# Editing a minibinder against a LuxR family regulator

The starting design was a 94-residue helical minibinder, set against a regulatory LuxR family protein from Actinomycetes (possibly just one domain of it).

Target: MRRLGIRDRHWTAVPGKPVSGWNSLTHTEQAIAELVAQGLNNKQVAGRMYLSPHTVAHHLRQAFRKLSIASRVELTRIVIERT

Starting design: SPAFWARRMREVLEEFERENGLRISEEEKEEIVKYLVALQLNEDEERDKKILVELFYVASRILGRENAIALLELMAGYDEDEIEEILEEAERNQ

Predicted structure:
Amino acid sequence: MRRLGIRDRHWTAVPGKPVSGWNSLTHTEQAIAELVAQGLNNKQVAGRMYLSPHTVAHHLRQAFRKLSIASRVELTRIVIERT
Amino acid sequence: SPAFWARRMREVLEEFERENGLRISEEEKEEIVKYLVALQLNEDEERDKKILVELFYVASRILGRENAIALLELMAGYDEDEIEEILEEAERNQ
């Protein structure tokens, strides 16, 4: 089907399947990613979620791994593109 | 796979190099990338701190402190305050 055609970069054109791998994130990882995309630093995220800043950093890297990205900039773009 | 992550980390590091007007030798990039991959694949939260200390030391030597902090904020998921706290803790324990 043409609208489901080959997306050599992403399988994200279908509503509810935004970026490859997003649904593999835990709810905690998704929440952290969304707050980071809003510009919150790790201390602010940790306060909102009742975590330590070190635990936030660890969750971010788990999200990076699951999304196959290597930077906060890439993460922010993924969150924004899901709108 | 470690090879996939080495390639991804190198790509982002090279973009960082260009954006900041840096010149990093191939050997220096390999050294930084090795620690970035180790941190990325590590699943033990407590071991994160040990790897981060080694990565920061290497990156600071190659890039200078300010650029090392910026790199870690971009690629390792830490803020400057966290990096400083972890380094202070490591110095007290050794």

The binder's first helix lay along the target's S68–A70 loop, with binder R8 reaching target E74. Helices 2 and 3 met the target helix carrying H54, H58 and R61. Helix 4, the following loop and helix 5 ran past target R72 and N42.

All structures here were computed, and every binding outcome comes from scoring those models rather than from measurement.

## 1. M9→Y + I86→N

With M9→Y + I86→N, binding was predicted to be poorer. Tyrosine rested against target A70 as methionine had, while asparagine gave up isoleucine's faint contact with target H54. Elsewhere, binder E45 and D48 lost their hydrogen bonds to target T55 and H58. Either edit could have been responsible, and neither was kept.

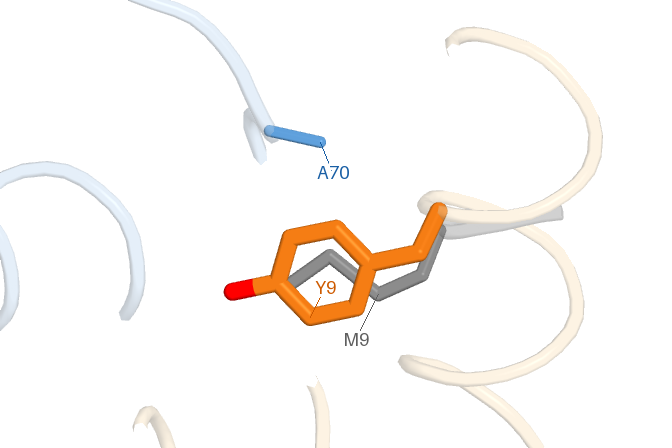
M9→Y beside target A70, with the old side chain in gray, the new one in orange and target residues in blue. Only one of the repeated predictions is pictured each time, with dashes for its possible hydrogen bonds; the text counts only contacts that most of the models share.

## 2. E45→Y

E45→Y left the design a weaker binder in the prediction. The glutamate in helix 3 had hydrogen-bonded to target T55 and leaned on T55 and H58. Tyrosine traded all that for contact with target H54, including a backbone hydrogen bond. A bulky ring was probably a poor substitute for a flexible carboxylate that could accept a bond from threonine.

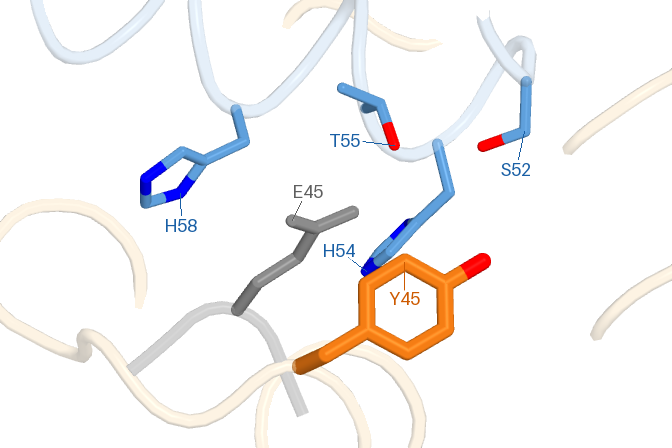
E45→Y with target S52, H54, T55 and H58.

## 3. M75→Y

By the model's reckoning, the M75→Y mutant bound more weakly than the current lead. Both side chains only grazed the target, near F64 and A70. Binder R8 gained a hydrogen bond to the backbone of target S68, but binder L74 lost its hold on target S71, R72 and V73. The larger ring may have nudged helix 4 out of place.

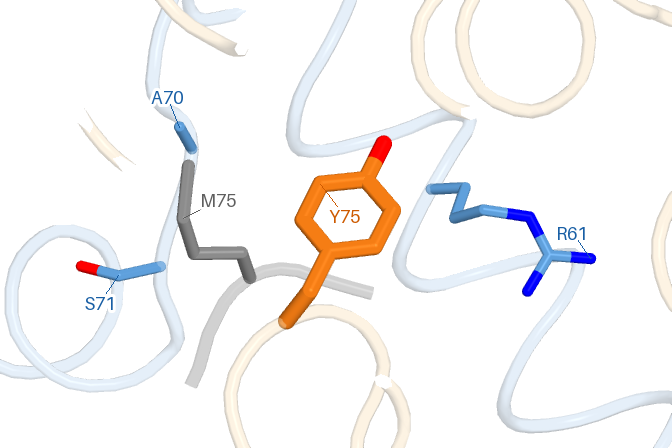
M75→Y with target R61, A70 and S71.

## 4. R8→Y + E85→Q

The binder was changed by R8→Y + E85→Q, and a large predicted impairment followed. The model could not place this mutant reliably, so its contacts are unknown. Binder R8 had formed a salt bridge with target E74, whereas E85 had no lasting partner on the target. That makes the lost arginine the likelier cause, though the pair cannot settle it.

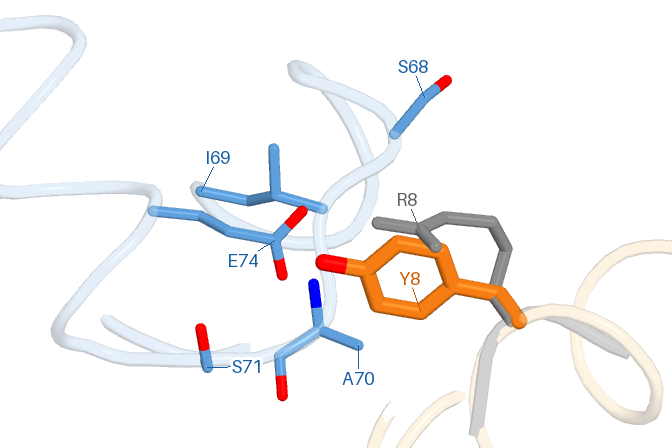
R8→Y, laid onto the earlier design's pose, with target S68, I69, A70, S71 and E74.

## 5. R8→H

Bottom line on R8→H: poorer predicted binding. Histidine hydrogen-bonded to target E74 and settled against I69 and A70, but the salt bridge was gone, as was the distant one between binder D79 and target R72. Shorter and mostly neutral, histidine apparently could not replace arginine's reach and charge.

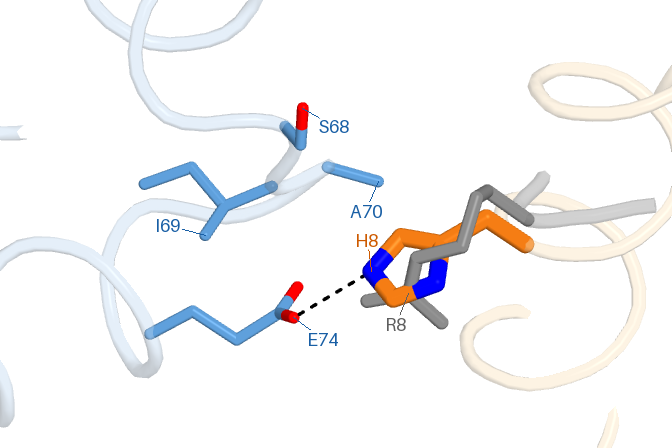
R8→H with target S68, I69, A70 and E74.

## 6. M9→K

With M9→K, binding was expected to be better. Lysine preserved methionine's contact with target A70 and added a hydrogen bond to its backbone. A slim chain ending in an amine plausibly suits this loop, since it can lie against the alanine and still reach a carbonyl. This mutant became the current lead.

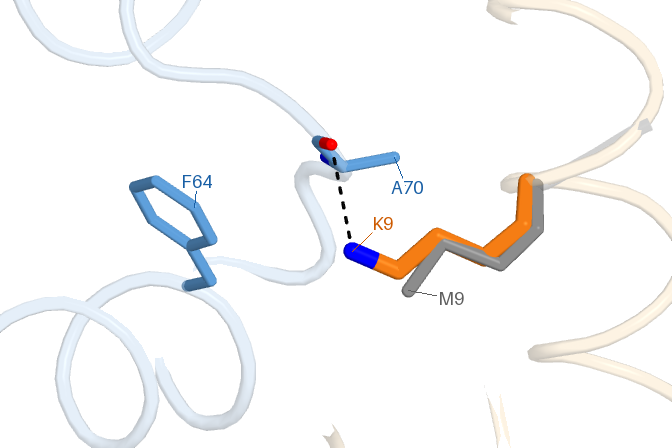
M9→K with target F64 and A70.

## 7. E82→R

E82→R left a much weaker binder in the model. The glutamate in helix 5 had hydrogen-bonded to target N42 and the backbone of H54, while touching P53. Arginine engaged only H54, and binder E45 lost its bonds to target H54 and T55. A long, positive side chain seemed ill suited to a spot where an acid had accepted hydrogen bonds.

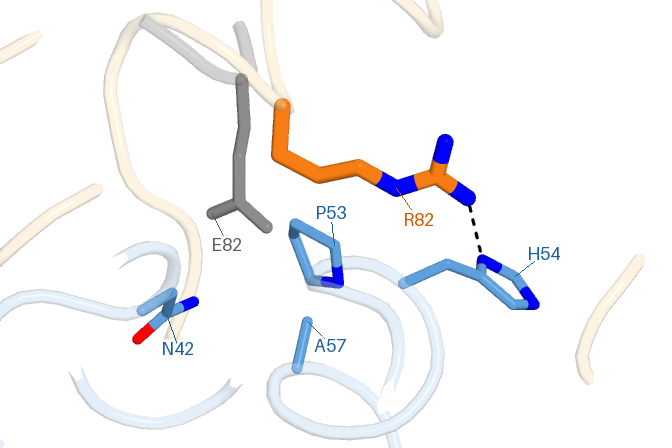
E82→R with target N42, P53, H54 and A57.

## 8. E73→D + G77→A

As modelled, the E73→D + G77→A mutant was a stronger binder than the current lead. At the end of helix 4, glutamate had only brushed target R72; the shorter aspartate made a salt bridge and a backbone hydrogen bond with it. In the loop, alanine kept glycine's backbone bond to target N42, added one to R72, and nestled against L60 and F64.

Either the charge pairing or the new methyl group could have helped. Both edits were carried forward.

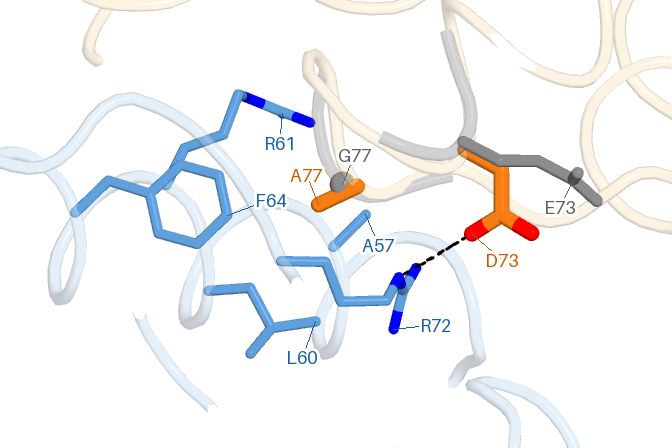
E73→D + G77→A with target A57, L60, R61, F64 and R72.

## 9. D48→Y

The next edit was D48→Y, and what followed was a steep drop in predicted binding. The aspartate in helix 3 had touched target H54, hydrogen-bonded to H58 and formed a salt bridge with R61. Tyrosine merely lay against R61. Binder A77 gained some contact, but binder L39 and Q40 both lost their hold on target R61. A compact negative charge probably helped position that arginine for its other partners.

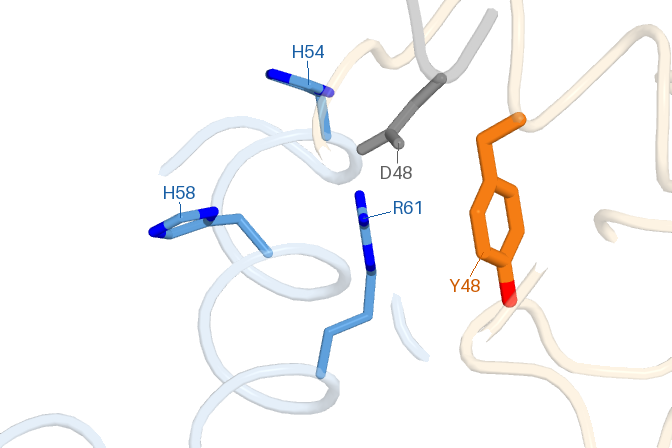
D48→Y with target H54, H58 and R61.

## 10. L41→A + E82→V

The verdict on L41→A + E82→V was poorer computed binding. Alanine gave up leucine's light touch on target R65. Valine stayed against target P53 but, lacking a polar tip, dropped glutamate's hydrogen bonds to N42 and H54. Those bonds look like the larger loss, although the edits were not separated.

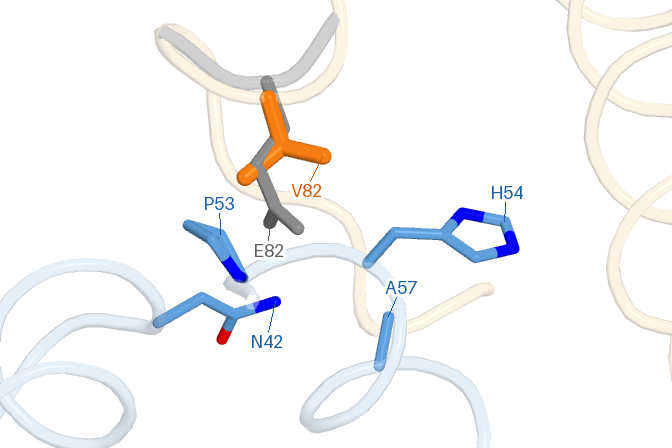
E82→V with target N42, P53, H54 and A57.

## 11. Q40→A

With Q40→A, binding was predicted to be far poorer. The glutamine in helix 2 had hydrogen-bonded to the backbone of target R61, while alanine only skimmed R65. Binder D79 also lost its bond to the backbone of target N42. A methyl group was probably too small to span the gap to the target's helix.

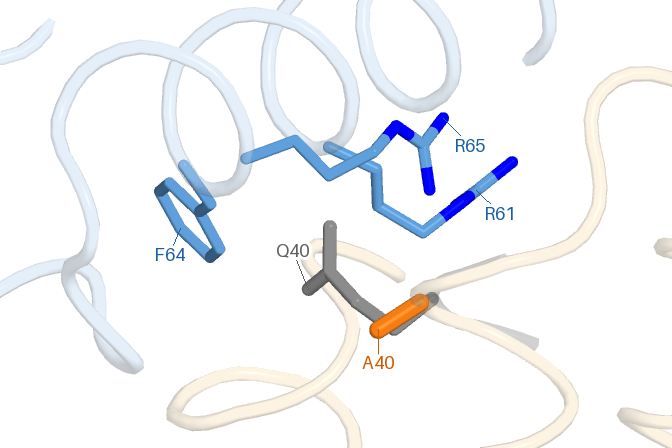
Q40→A with target R61, F64 and R65.

## 12. L39→Q + L41→Q

L39→Q + L41→Q left the design a far weaker binder by prediction. Binder L39's contact with target R61 faded to a graze, and position 41 drifted off target R65. Hydrogen bonds from binder Q40, E45 and D48 disappeared too. Leucine can lie along the hydrocarbon stem of an arginine, which polar glutamine may do less well, but each edit's share is unknown.

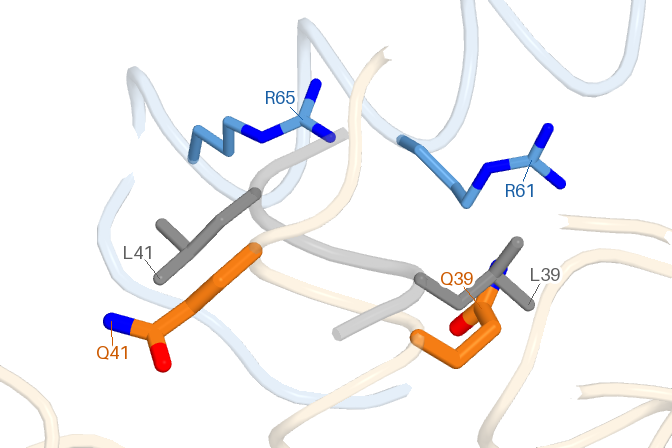
L39→Q + L41→Q with target R61 and R65.

## 13. Q40→L

By the model's estimate, the Q40→L mutant bound more strongly than the current lead. Leucine surrendered the hydrogen bond to the backbone of target R61 and instead fitted against both R61 and R65. Given the alanine result, filling this space seemed to matter more than the bond itself. Q40→L joined the current lead.

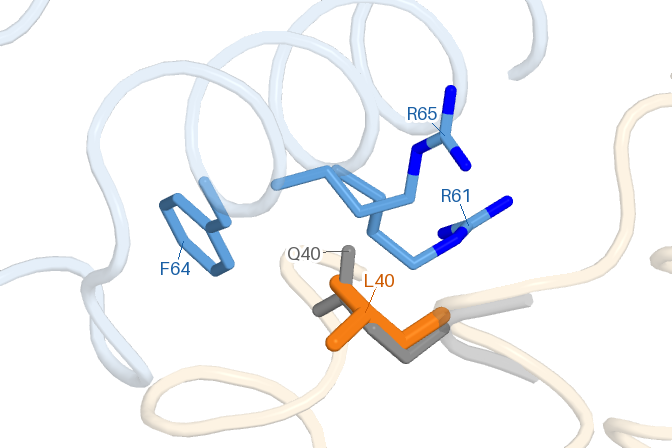
Q40→L with target R61, F64 and R65.

## 14. Y35→L + E82→D

The binder then took Y35→L + E82→D, with essentially no net effect on predicted binding. Position 35 had no regular contact with the target either way. Aspartate kept the hydrogen bond to target N42 but lost P53 and H54, and binder D79's salt bridge to target R72 lapsed. Keeping an acid at N42 may have been enough, unless the edits offset each other. The current lead stayed unchanged.

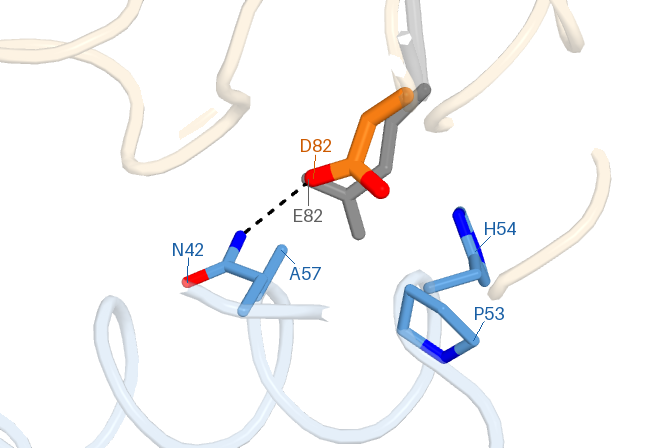
E82→D with target N42, P53, H54 and A57.

## 15. L40→W

Bottom line on L40→W: much poorer predicted binding. Tryptophan touched more of the target than leucine had, adding F64 and A70 to R61 and R65. However, binder A77 lost its backbone bond to target R72, and binder Y78 slipped off target H54. The big ring may have wedged the surfaces apart, so wider contact at one position did not mean a better fit.

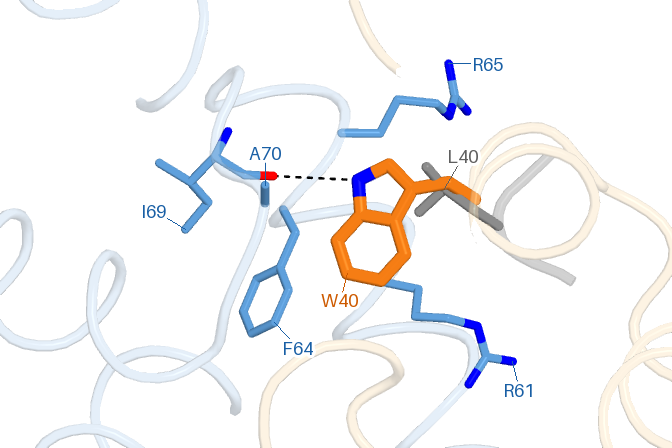
L40→W with target R61, F64, R65, I69 and A70.

## 16. D73→P

With D73→P, binding was expected to be poorer. Proline hardly reached target R72, losing aspartate's salt bridge and backbone hydrogen bond. Binder D79 found the backbone of target K43, but binder A77 and D79 lost their bonds to R72, and binder E82 its bond to target N42. Besides removing a charge, proline may have distorted the end of helix 4.

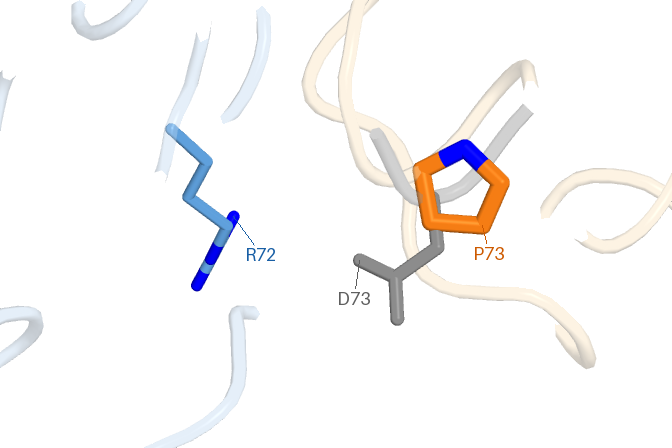
D73→P with target R72.

## 17. R8→M + L40→E

R8→M + L40→E left a far weaker binder in the model. Methionine only brushed the target loop, without arginine's salt bridge to E74 or its bond to the backbone of S68. Glutamate touched target R65 and hydrogen-bonded to its backbone, but formed no salt bridge and gave up leucine's contact with R61. Either edit could explain the decline.

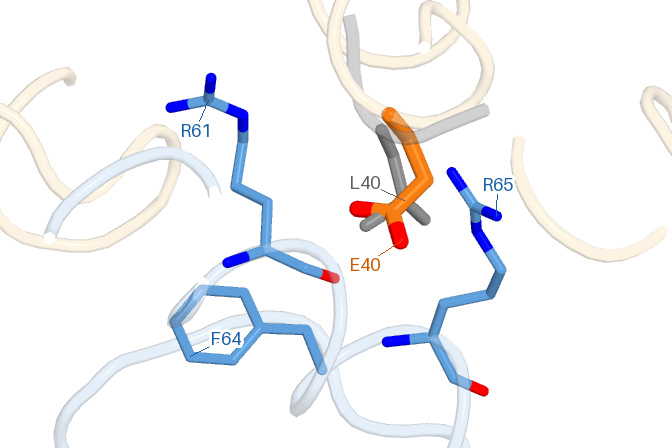
L40→E with target R61, F64 and R65.

## 18. A77→G

By the model's reckoning, the A77→G mutant was a weaker binder than the current lead. Glycine kept the backbone bond to target N42 but lost L60, F64 and R72, and binder D79 came away from target N42 and R72. Because binder D73 stayed in place, this reversal isolated the alanine's contribution. Its methyl probably both filled a small hydrophobic recess and steadied the loop.

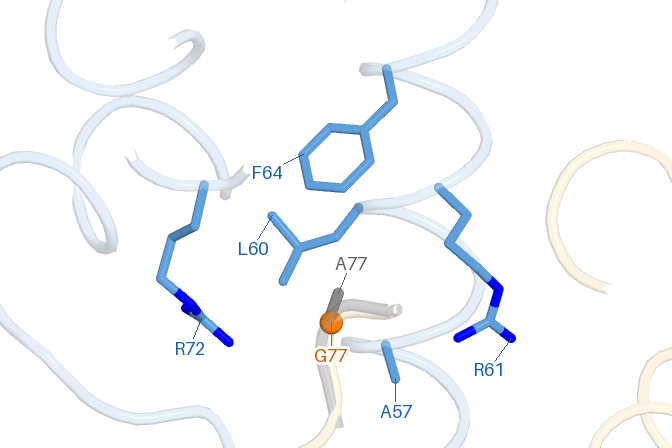
A77→G with target A57, L60, R61, F64 and R72.

## The final design

The best design was mutant 13, carrying M9→K + Q40→L + E73→D + G77→A. It was predicted to bind far better than the start, with a confidently modelled interface.

Final design: SPAFWARRKREVLEEFERENGLRISEEEKEEIVKYLVALLLNEDEERDKKILVELFYVASRILGRENAIALLDLMAAYDEDEIEEILEEAERNQ

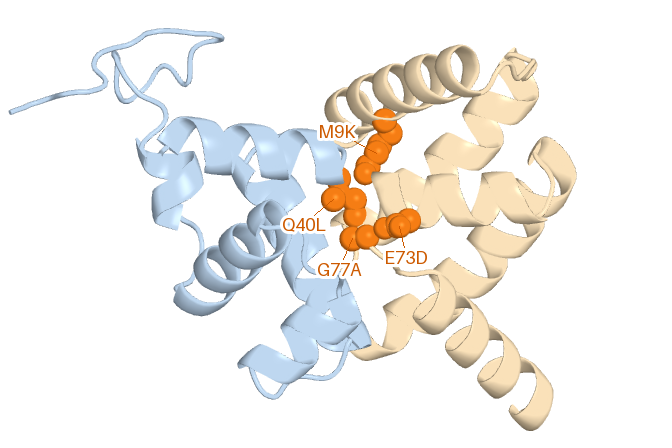
The whole final complex, with the target in pale blue, the binder in pale orange and side chains that differ from the start as orange spheres.

## What this target wants

The predictions favor acids facing the target's basic and polar side chains: binder D48 at target H58 and R61, E45 at T55, D73 and D79 at R72, and glutamate or perhaps aspartate at binder position 82 beside N42. Along helix 1 they favor positive residues, with binder R8 reaching target E74 and K9 bonding to the backbone of target A70.

Between those polar anchors, they favor closely fitted hydrophobic groups: leucine at binder position 40, and probably 39, along target R61 and R65, and alanine at 77 against target L60 and F64. Binder W5, L74 and Y78 also carried the modelled interface, though none was edited.

The models argue against large aromatics at binder positions 40, 45, 48 and 75, against shrinking 40 or 77, and against proline at 73, arginine at 82 or removing the charge at 8.